The starting design is a nanobody aimed at a putative excise protein from a viral metagenome. It sits against a largely helical surface, with CDR3 covering a hydrophobic patch, CDR2 lying along a more polar stretch and CDR1 reaching toward an arginine. All structures and binding effects here are computed, not measured in a lab.

Target sequence: MGTDRKNWKIIKASSERNLKLFQVAECIGMTAPTFNRSINGKRPFTIDEKRSLSKLFRIPQKKLFAADNENE

Starting nanobody: QVQLQESGGGLVQAGGSLRLSCAASGIIEDINTVAWYRQTPGKQRERIAIITSEGRIKYVDSVKGRFTISRDDAKNTMYLQMNSLIPEDTAVYYCNLVAWVGGEIEFFWGRGTQVTVSS

Predicted starting complex, target first:
Amino acid sequence: MGTDRKNWKIIKASSERNLKLFQVAECIGMTAPTFNRSINGKRPFTIDEKRSLSKLFRIPQKKLFAADNENE
Amino acid sequence: QVQLQESGGGLVQAGGSLRLSCAASGIIEDINTVAWYRQTPGKQRERIAIITSEGRIKYVDSVKGRFTISRDDAKNTMYLQMNSLIPEDTAVYYCNLVAWVGGEIEFFWGRGTQVTVSS
């Protein structure tokens, strides 16, 4: 079992919009435990979940889920 | 200023139906998600139905097959059709709207409407 990185882009987008992570989970139809697993890199987001997050934050999926070393 | 107004609650006998409405007023750039919650005294609000931003509809198990969430974006109104009601459905029902307003994402809540199901 690899330890995956936290999804810092999602955390940053949430913080910039004054959203708690549990509120983000609610908006995209996820339970808080499942969302936390995805945030901590233990479970990949599904395609539908990625679309929901992209629409919620108004950030393109490619930018939102890019690896950190691709972020300028 | 965006405001939510719920209607359609009331007293109904078990086995009956109610249709809840939630109308949004004010200027909304873009509706992201719509949801219905309910709360009984002494308990936390629970989300029972949601339409996600990409259009998926989800229900908690206790209402699946009996409740239907929908939205009419032309009227900025969301609905909850409640069929085959049982006494356990007795609660205050709240609508929840997540939307972009003035370049920011905002959460809006209705004041709630009482639904009482008698046996």

Residues are numbered sequentially along each chain, not by an antibody scheme. Each step changes the parent sequence, meaning the best design so far.

## Step 1: One change in each CDR

Problem: Binder T33 touches target C27, binder R56 pairs with target D48, and binder I105 rests on target R17, L19 and L56. Judge the T33F, R56W, I105H variant: does predicted binding drop?

Solution: Yes, it drops. No reliable complex emerges. Added bulk or a more polar residue at 105 could be responsible, but the swaps can't be separated.

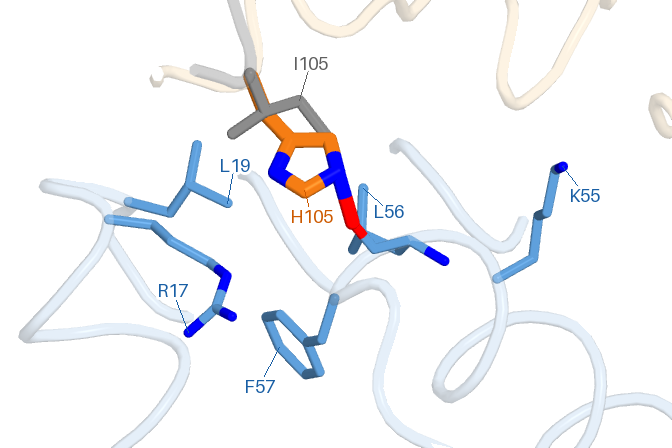
I105H near target R17, L19 and L56, with the old side chain gray, the new one orange and target residues blue. Dashes in these pictures mark polar contacts in a single prediction; a bond that most other predictions lack is treated as absent in the text.

## Step 2: Reworking CDR3

Problem: Binder V98 touches target C27, W100 lies against target F57 and R58, and F107 covers target L19, Q23 and C27. Is V98W, W100Q, F107E an upgrade for predicted binding?

Solution: No, it's a downgrade, with no dependable placement on the target. Trading two aromatics for polar groups while enlarging position 98 probably spoils the hydrophobic fit.

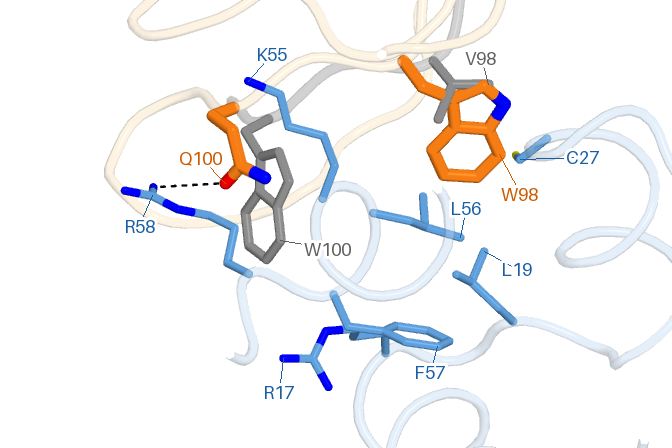
W100Q and V98W near target C27, F57 and R58.

## Step 3: Positions 33, 100 and 104

Problem: Binder T33 touches target C27, W100 hydrogen-bonds to the target's L56 backbone, and E104 has no steady partner. Is T33V, W100Y, E104Q likely to strengthen binding?

Solution: Yes, likely, and this becomes the parent sequence. V33 still meets target C27, now joined by binder I50. Y100 keeps the hydrogen bond and touches target R58 but not F57, while Q104 stays free. Valine may suit the nonpolar cysteine, though no swap earns individual credit.

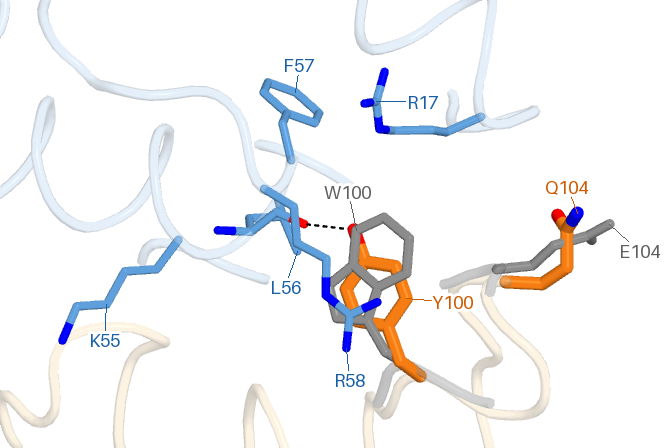
W100Y and E104Q with target L56, F57 and R58.

## Step 4: A longer acid

Problem: Binder D30 forms a salt bridge with target R58. Judge D30E: does predicted binding drop?

Solution: No, it holds about steady, and the parent stays. E30 makes the same bridge, so the flexible arginine apparently accommodates either length.

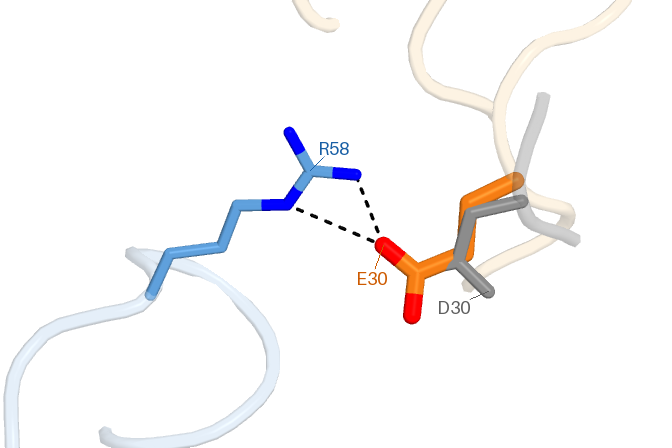
D30E beside target R58.

## Step 5: Positions 53 and 106

Problem: Binder S53 hydrogen-bonds to the backbone of target S52, while binder E106 has no lasting contact. Is S53G, E106Q an upgrade for predicted binding?

Solution: Yes, it's an upgrade, and both swaps carry forward. G53 only grazes target K55, Q106 stays free, and binder R56 loses its bridge to target D48. These contacts don't explain the gain; glycine may let CDR2 turn more comfortably.

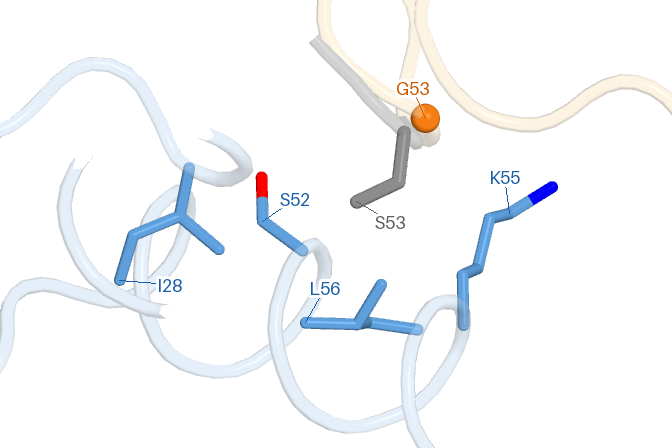
S53G near target S52 and K55.

## Step 6: Around a target leucine

Problem: Binder N32 and I105 both touch target L56, and I105 also meets target L19. Is N32K, I105S likely to strengthen binding?

Solution: No, it probably weakens it greatly, and the complex can't be placed reliably. Serine would leave the leucines less covered, and lysine would bring positive charge near target K55. Either could hurt.

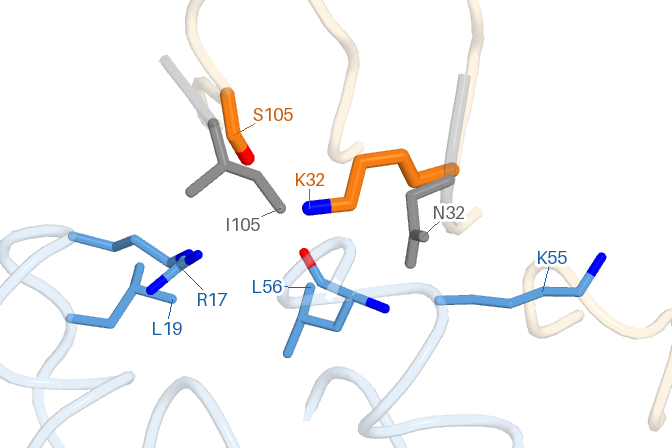
I105S and N32K laid onto the parent's pose, near target L19, K55 and L56.

## Step 7: Serine at 54

Problem: Binder E54 touches target R51 and hydrogen-bonds to target S52, but sits near the like-charged target D48. Judge E54S: does predicted binding drop?

Solution: No, it holds roughly steady, so E54 stays. S54 hydrogen-bonds to target D48 and S52, and binder T52 also bonds to that serine. Binder R56 loses its bond to the target's I28 backbone, perhaps offsetting the gains.

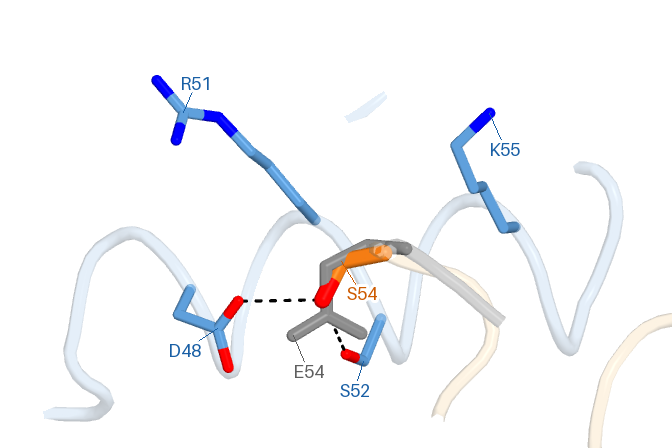
E54S among target D48, R51 and S52.

## Step 8: Glutamine at 54

Problem: Glutamine keeps the size of binder E54 without its charge beside target D48. Is E54Q an upgrade for predicted binding?

Solution: No, it's a downgrade. Q54 touches target R51 and S52 without the hydrogen bond, and binder R56 again lets go of the target's I28 backbone. Removing the charge is apparently not enough.

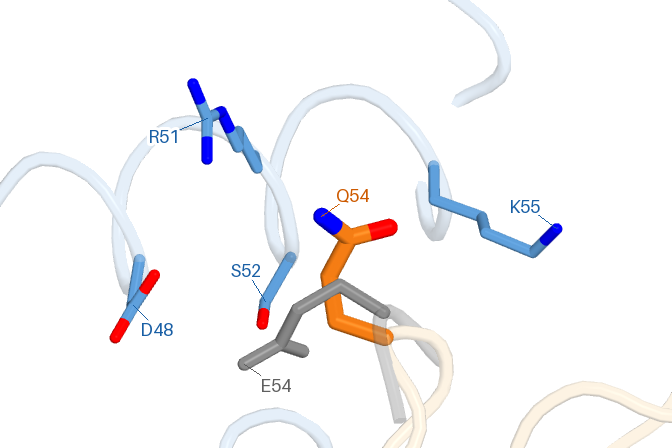
E54Q among target D48, R51 and S52.

## Step 9: Aliphatic replacements

Problem: Binder I50 brushes target E26, C27 and G29, Y100 bonds to the target's L56 backbone, and F107 covers target L19, Q23 and C27. Is I50L, Y100V, F107L likely to strengthen binding?

Solution: No, it probably weakens it sharply, leaving no trustworthy pose. All three replacements are hydrophobic, which suggests that shape and reach matter too.

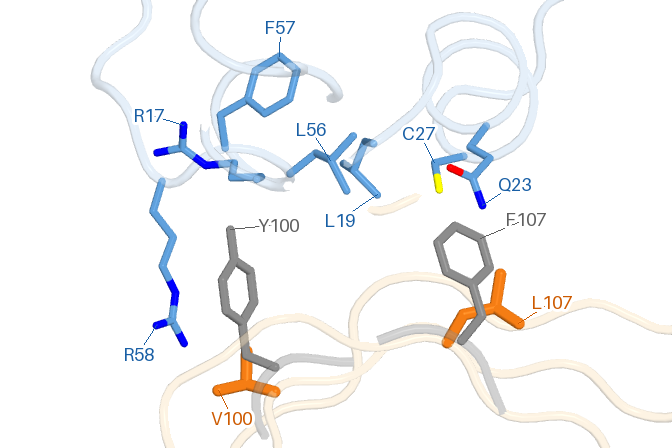
F107L and Y100V laid onto the parent's pose, near target L19, C27 and R58.

## Step 10: An acid at 32

Problem: Binder N32 rests against target L56, close to target K55. Judge N32D: does predicted binding drop?

Solution: Yes, it drops steeply. D32 gains a salt bridge with target K55, but binder E29 loses its bridge to target R58, and binder K58 no longer rests on target G29. The new pairing may pull the nanobody out of position.

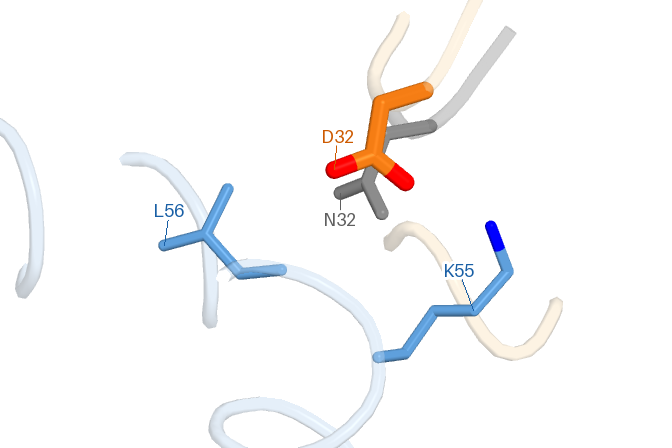
D32, from the N32D swap, beside target K55 and L56.

## Step 11: Revisiting starting residues

Problem: Binder V33 touches target C27, G53 grazes target K55, and Y100 bonds to the target's L56 backbone. Is V33T, G53S, Y100W an upgrade for predicted binding?

Solution: No, it's a downgrade. T33 and S53 bond to the backbone of target C27 and S52 respectively, while W100 regains target F57 but lacks the L56 bond. Extra hydrogen bonds need not help, though the responsible swap is unclear.

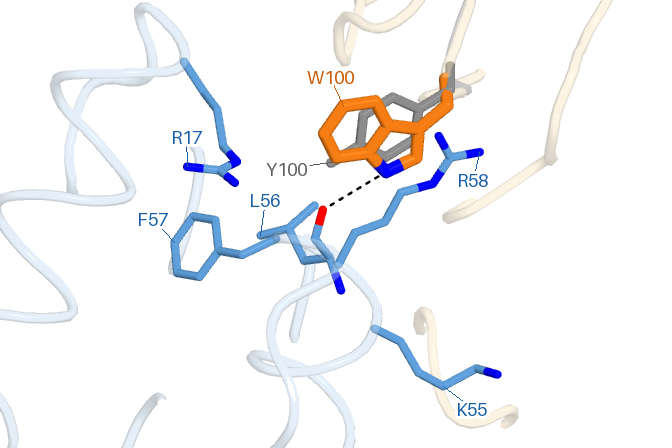
Y100W against target L56, F57 and R58.

## Step 12: Positions 52, 98 and 100

Problem: Binder T52 touches target I28, V98 touches target C27, and Y100 lies against target R58. Is T52V, V98Y, Y100S likely to strengthen binding?

Solution: No, it probably weakens it greatly, and no convincing complex forms. Tyrosine may crowd position 98, and serine lacks Y100's reach, but neither is tested alone.

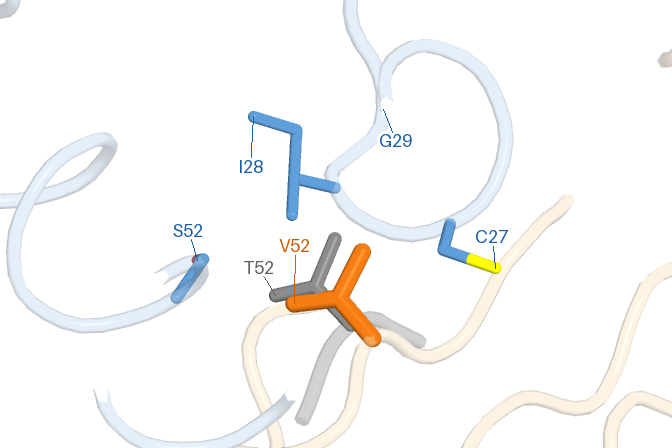
T52V near target I28 and S52.

## Step 13: Glycine at 54

Problem: Binder E54 still touches target R51 and S52, near the negative target D48. Judge E54G: does predicted binding drop?

Solution: No, it climbs, and G54 joins the parent sequence. It only skims the target, while binder T52 bonds to target S52 and binder R56 shifts from target D48 to bridge with E49. With glutamine worse and serine neutral, small size or backbone freedom seems to matter more than charge alone.

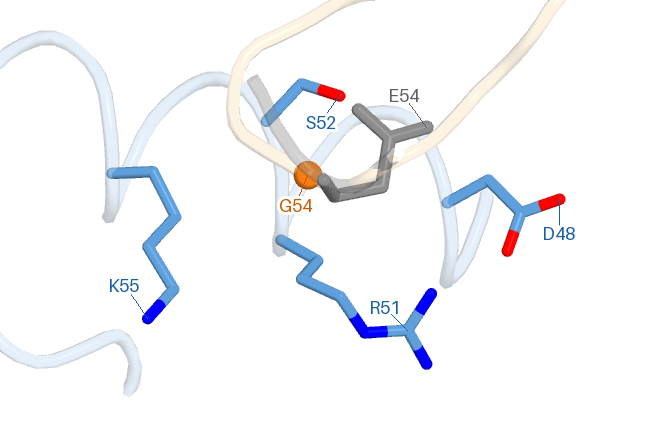
E54G near target D48, R51, S52 and K55.

## Step 14: Threonine at 56

Problem: Binder R56 now forms a salt bridge with target E49. Is R56T an upgrade for predicted binding?

Solution: Yes, it's an upgrade, and it carries forward. T56 makes only glancing contact with target D48 and S52, so the contacts don't explain the gain. An exposed bridge may not repay the cost of immobilizing a long arginine.

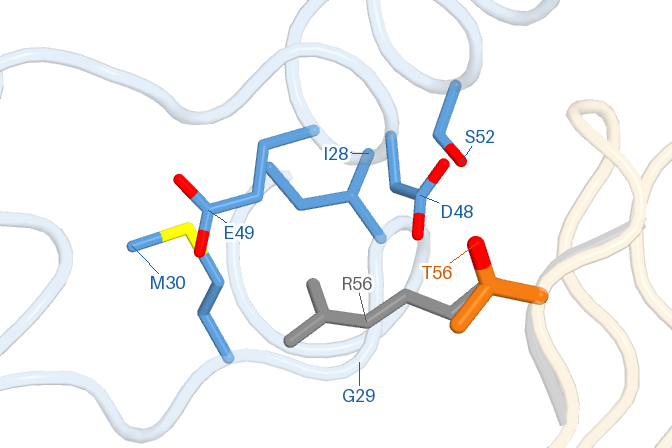
R56T near target D48, E49 and S52.

## Step 15: Serine at 30

Problem: Binder D30 pairs its charge with target R58. Is D30S likely to strengthen binding?

Solution: No, it's probably neutral, and D30 stays. S30 hydrogen-bonds to the same arginine. A polar partner seems sufficient here, perhaps because binder E29 already supplies an acid.

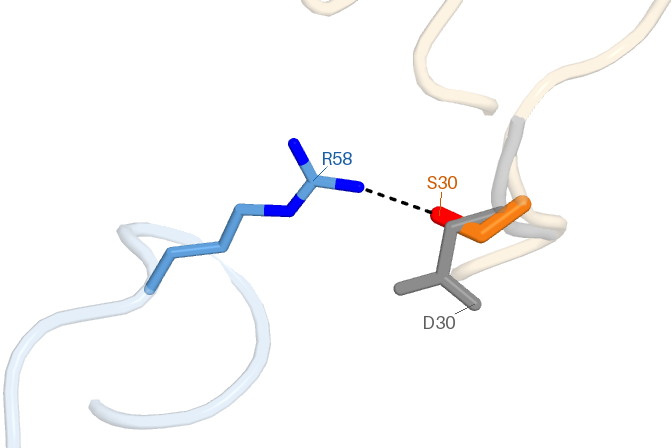
D30S beside target R58.

## Step 16: Asparagine at 52

Problem: Binder T52 touches target I28 and hydrogen-bonds to target S52. Judge T52N: does predicted binding drop?

Solution: Yes, it drops sharply. N52 keeps both contacts and adds a bond to the target's I28 backbone, so the contacts don't account for the loss. Threonine's compact, branched shape may fit better.

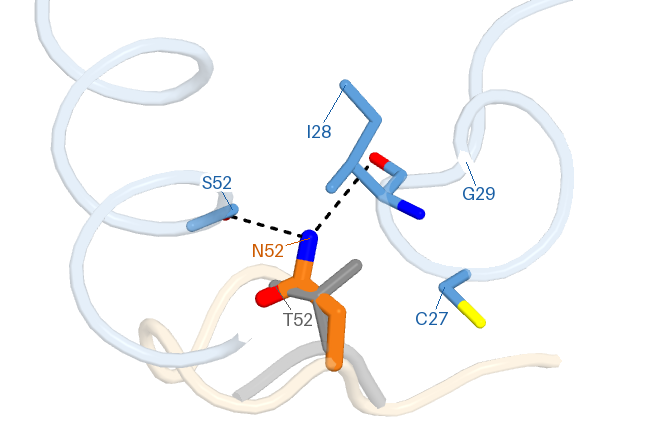
T52N between target I28 and S52.

## Step 17: Serine at 53

Problem: Binder G53 makes only light contact with target K55. Is G53S, by itself, an upgrade for predicted binding?

Solution: No, it's a downgrade. S53 bonds to the backbone of target C27 and S52, and binder G54 gains a bond to target S52. This isolated swap supports glycine at 53, possibly because the loop needs its flexibility.

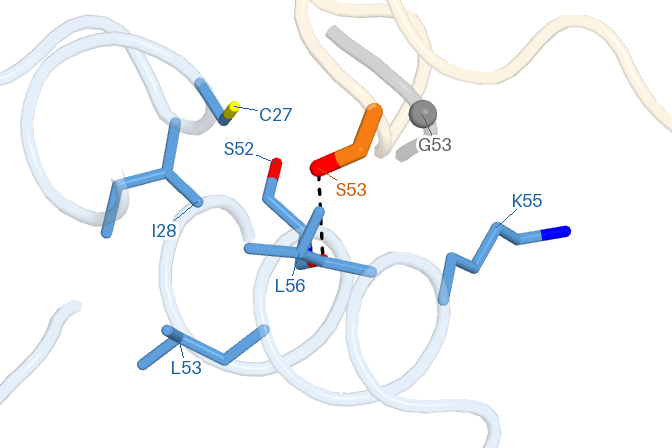
G53S near target C27, S52 and L56.

## Step 18: An acid at 105

Problem: Binder I105 rests on target L19 and L56. Is I105D likely to strengthen binding?

Solution: No, it probably weakens it greatly. D105 bridges to target R58 instead of covering the leucines. Binder E29 loses its own bridge to that arginine, and binder N32 and Y100 lose their bonds to the target backbone. This spot appears to need a hydrophobic side chain.

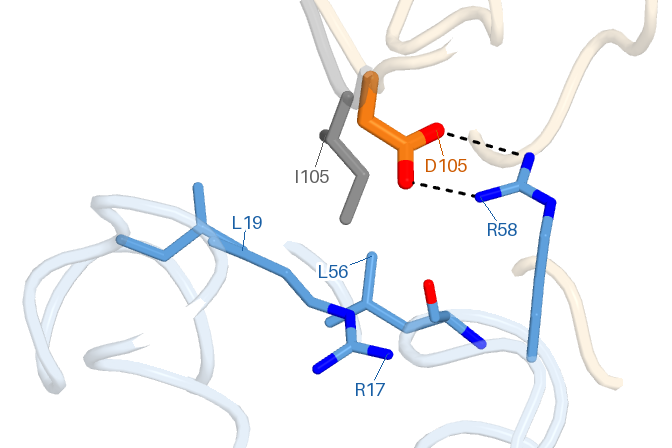
I105D with target L19, L56 and R58.

## Step 19: Positions 100 and 107

Problem: Binder Y100 bonds to the target's L56 backbone, and F107 covers target L19, Q23 and C27. Judge the Y100N, F107Y variant: does predicted binding drop?

Solution: Yes, it drops steeply. N100 touches target R58 but loses the bond. Y107 bonds to the target's Q23 backbone and leaves L19 and C27. Binder I105 loses target L56, and binder E29 loses its salt bridge. Together, the swaps seem to unseat CDR3.

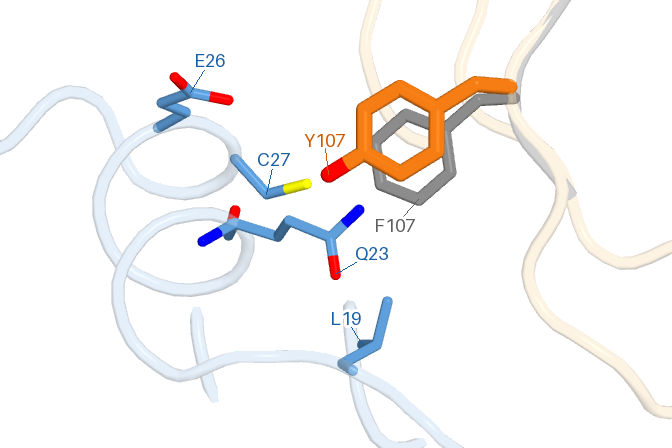
F107Y near target L19, Q23 and C27.

## What this target wants

The best design comes from step 14 and carries T33V, S53G, E54G, R56T, W100Y, E104Q and E106Q. Its predicted binding is far better than the start's, and its interface is modelled with confidence.

Final nanobody: QVQLQESGGGLVQAGGSLRLSCAASGIIEDINVVAWYRQTPGKQRERIAIITGGGTIKYVDSVKGRFTISRDDAKNTMYLQMNSLIPEDTAVYYCNLVAYVGGQIQFFWGRGTQVTVSS

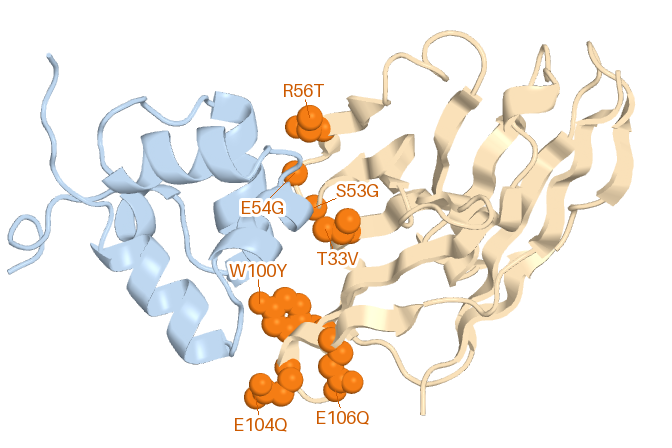
The final complex, with the target pale blue, the binder pale orange and side chains that differ from the start as orange spheres.

The predictions favor hydrophobic cover for target L19, C27 and L56, supplied by binder V33, V98, I105 and F107, with Y100 reaching the target's L56 backbone. Of these, only position 105 is changed alone, so the other preferences are less certain.

In CDR2, they favor threonine at 52, against target I28 and S52, then glycines at 53 and 54 and threonine over arginine at 56. In CDR1, neutral N32 is preferred, while position 30 accepts aspartate, glutamate or serine. Binder E29 bridges to target R58, and binder R47 and K58 bond to the backbone of target E26 and G29, though none of the three is varied.

The predictions argue against acids at binder positions 32 and 105 and, more tentatively, against bulk at 98 or losing the ring at 100. Above all, they disfavor adding a salt bridge or hydrogen bond at the expense of the existing fit.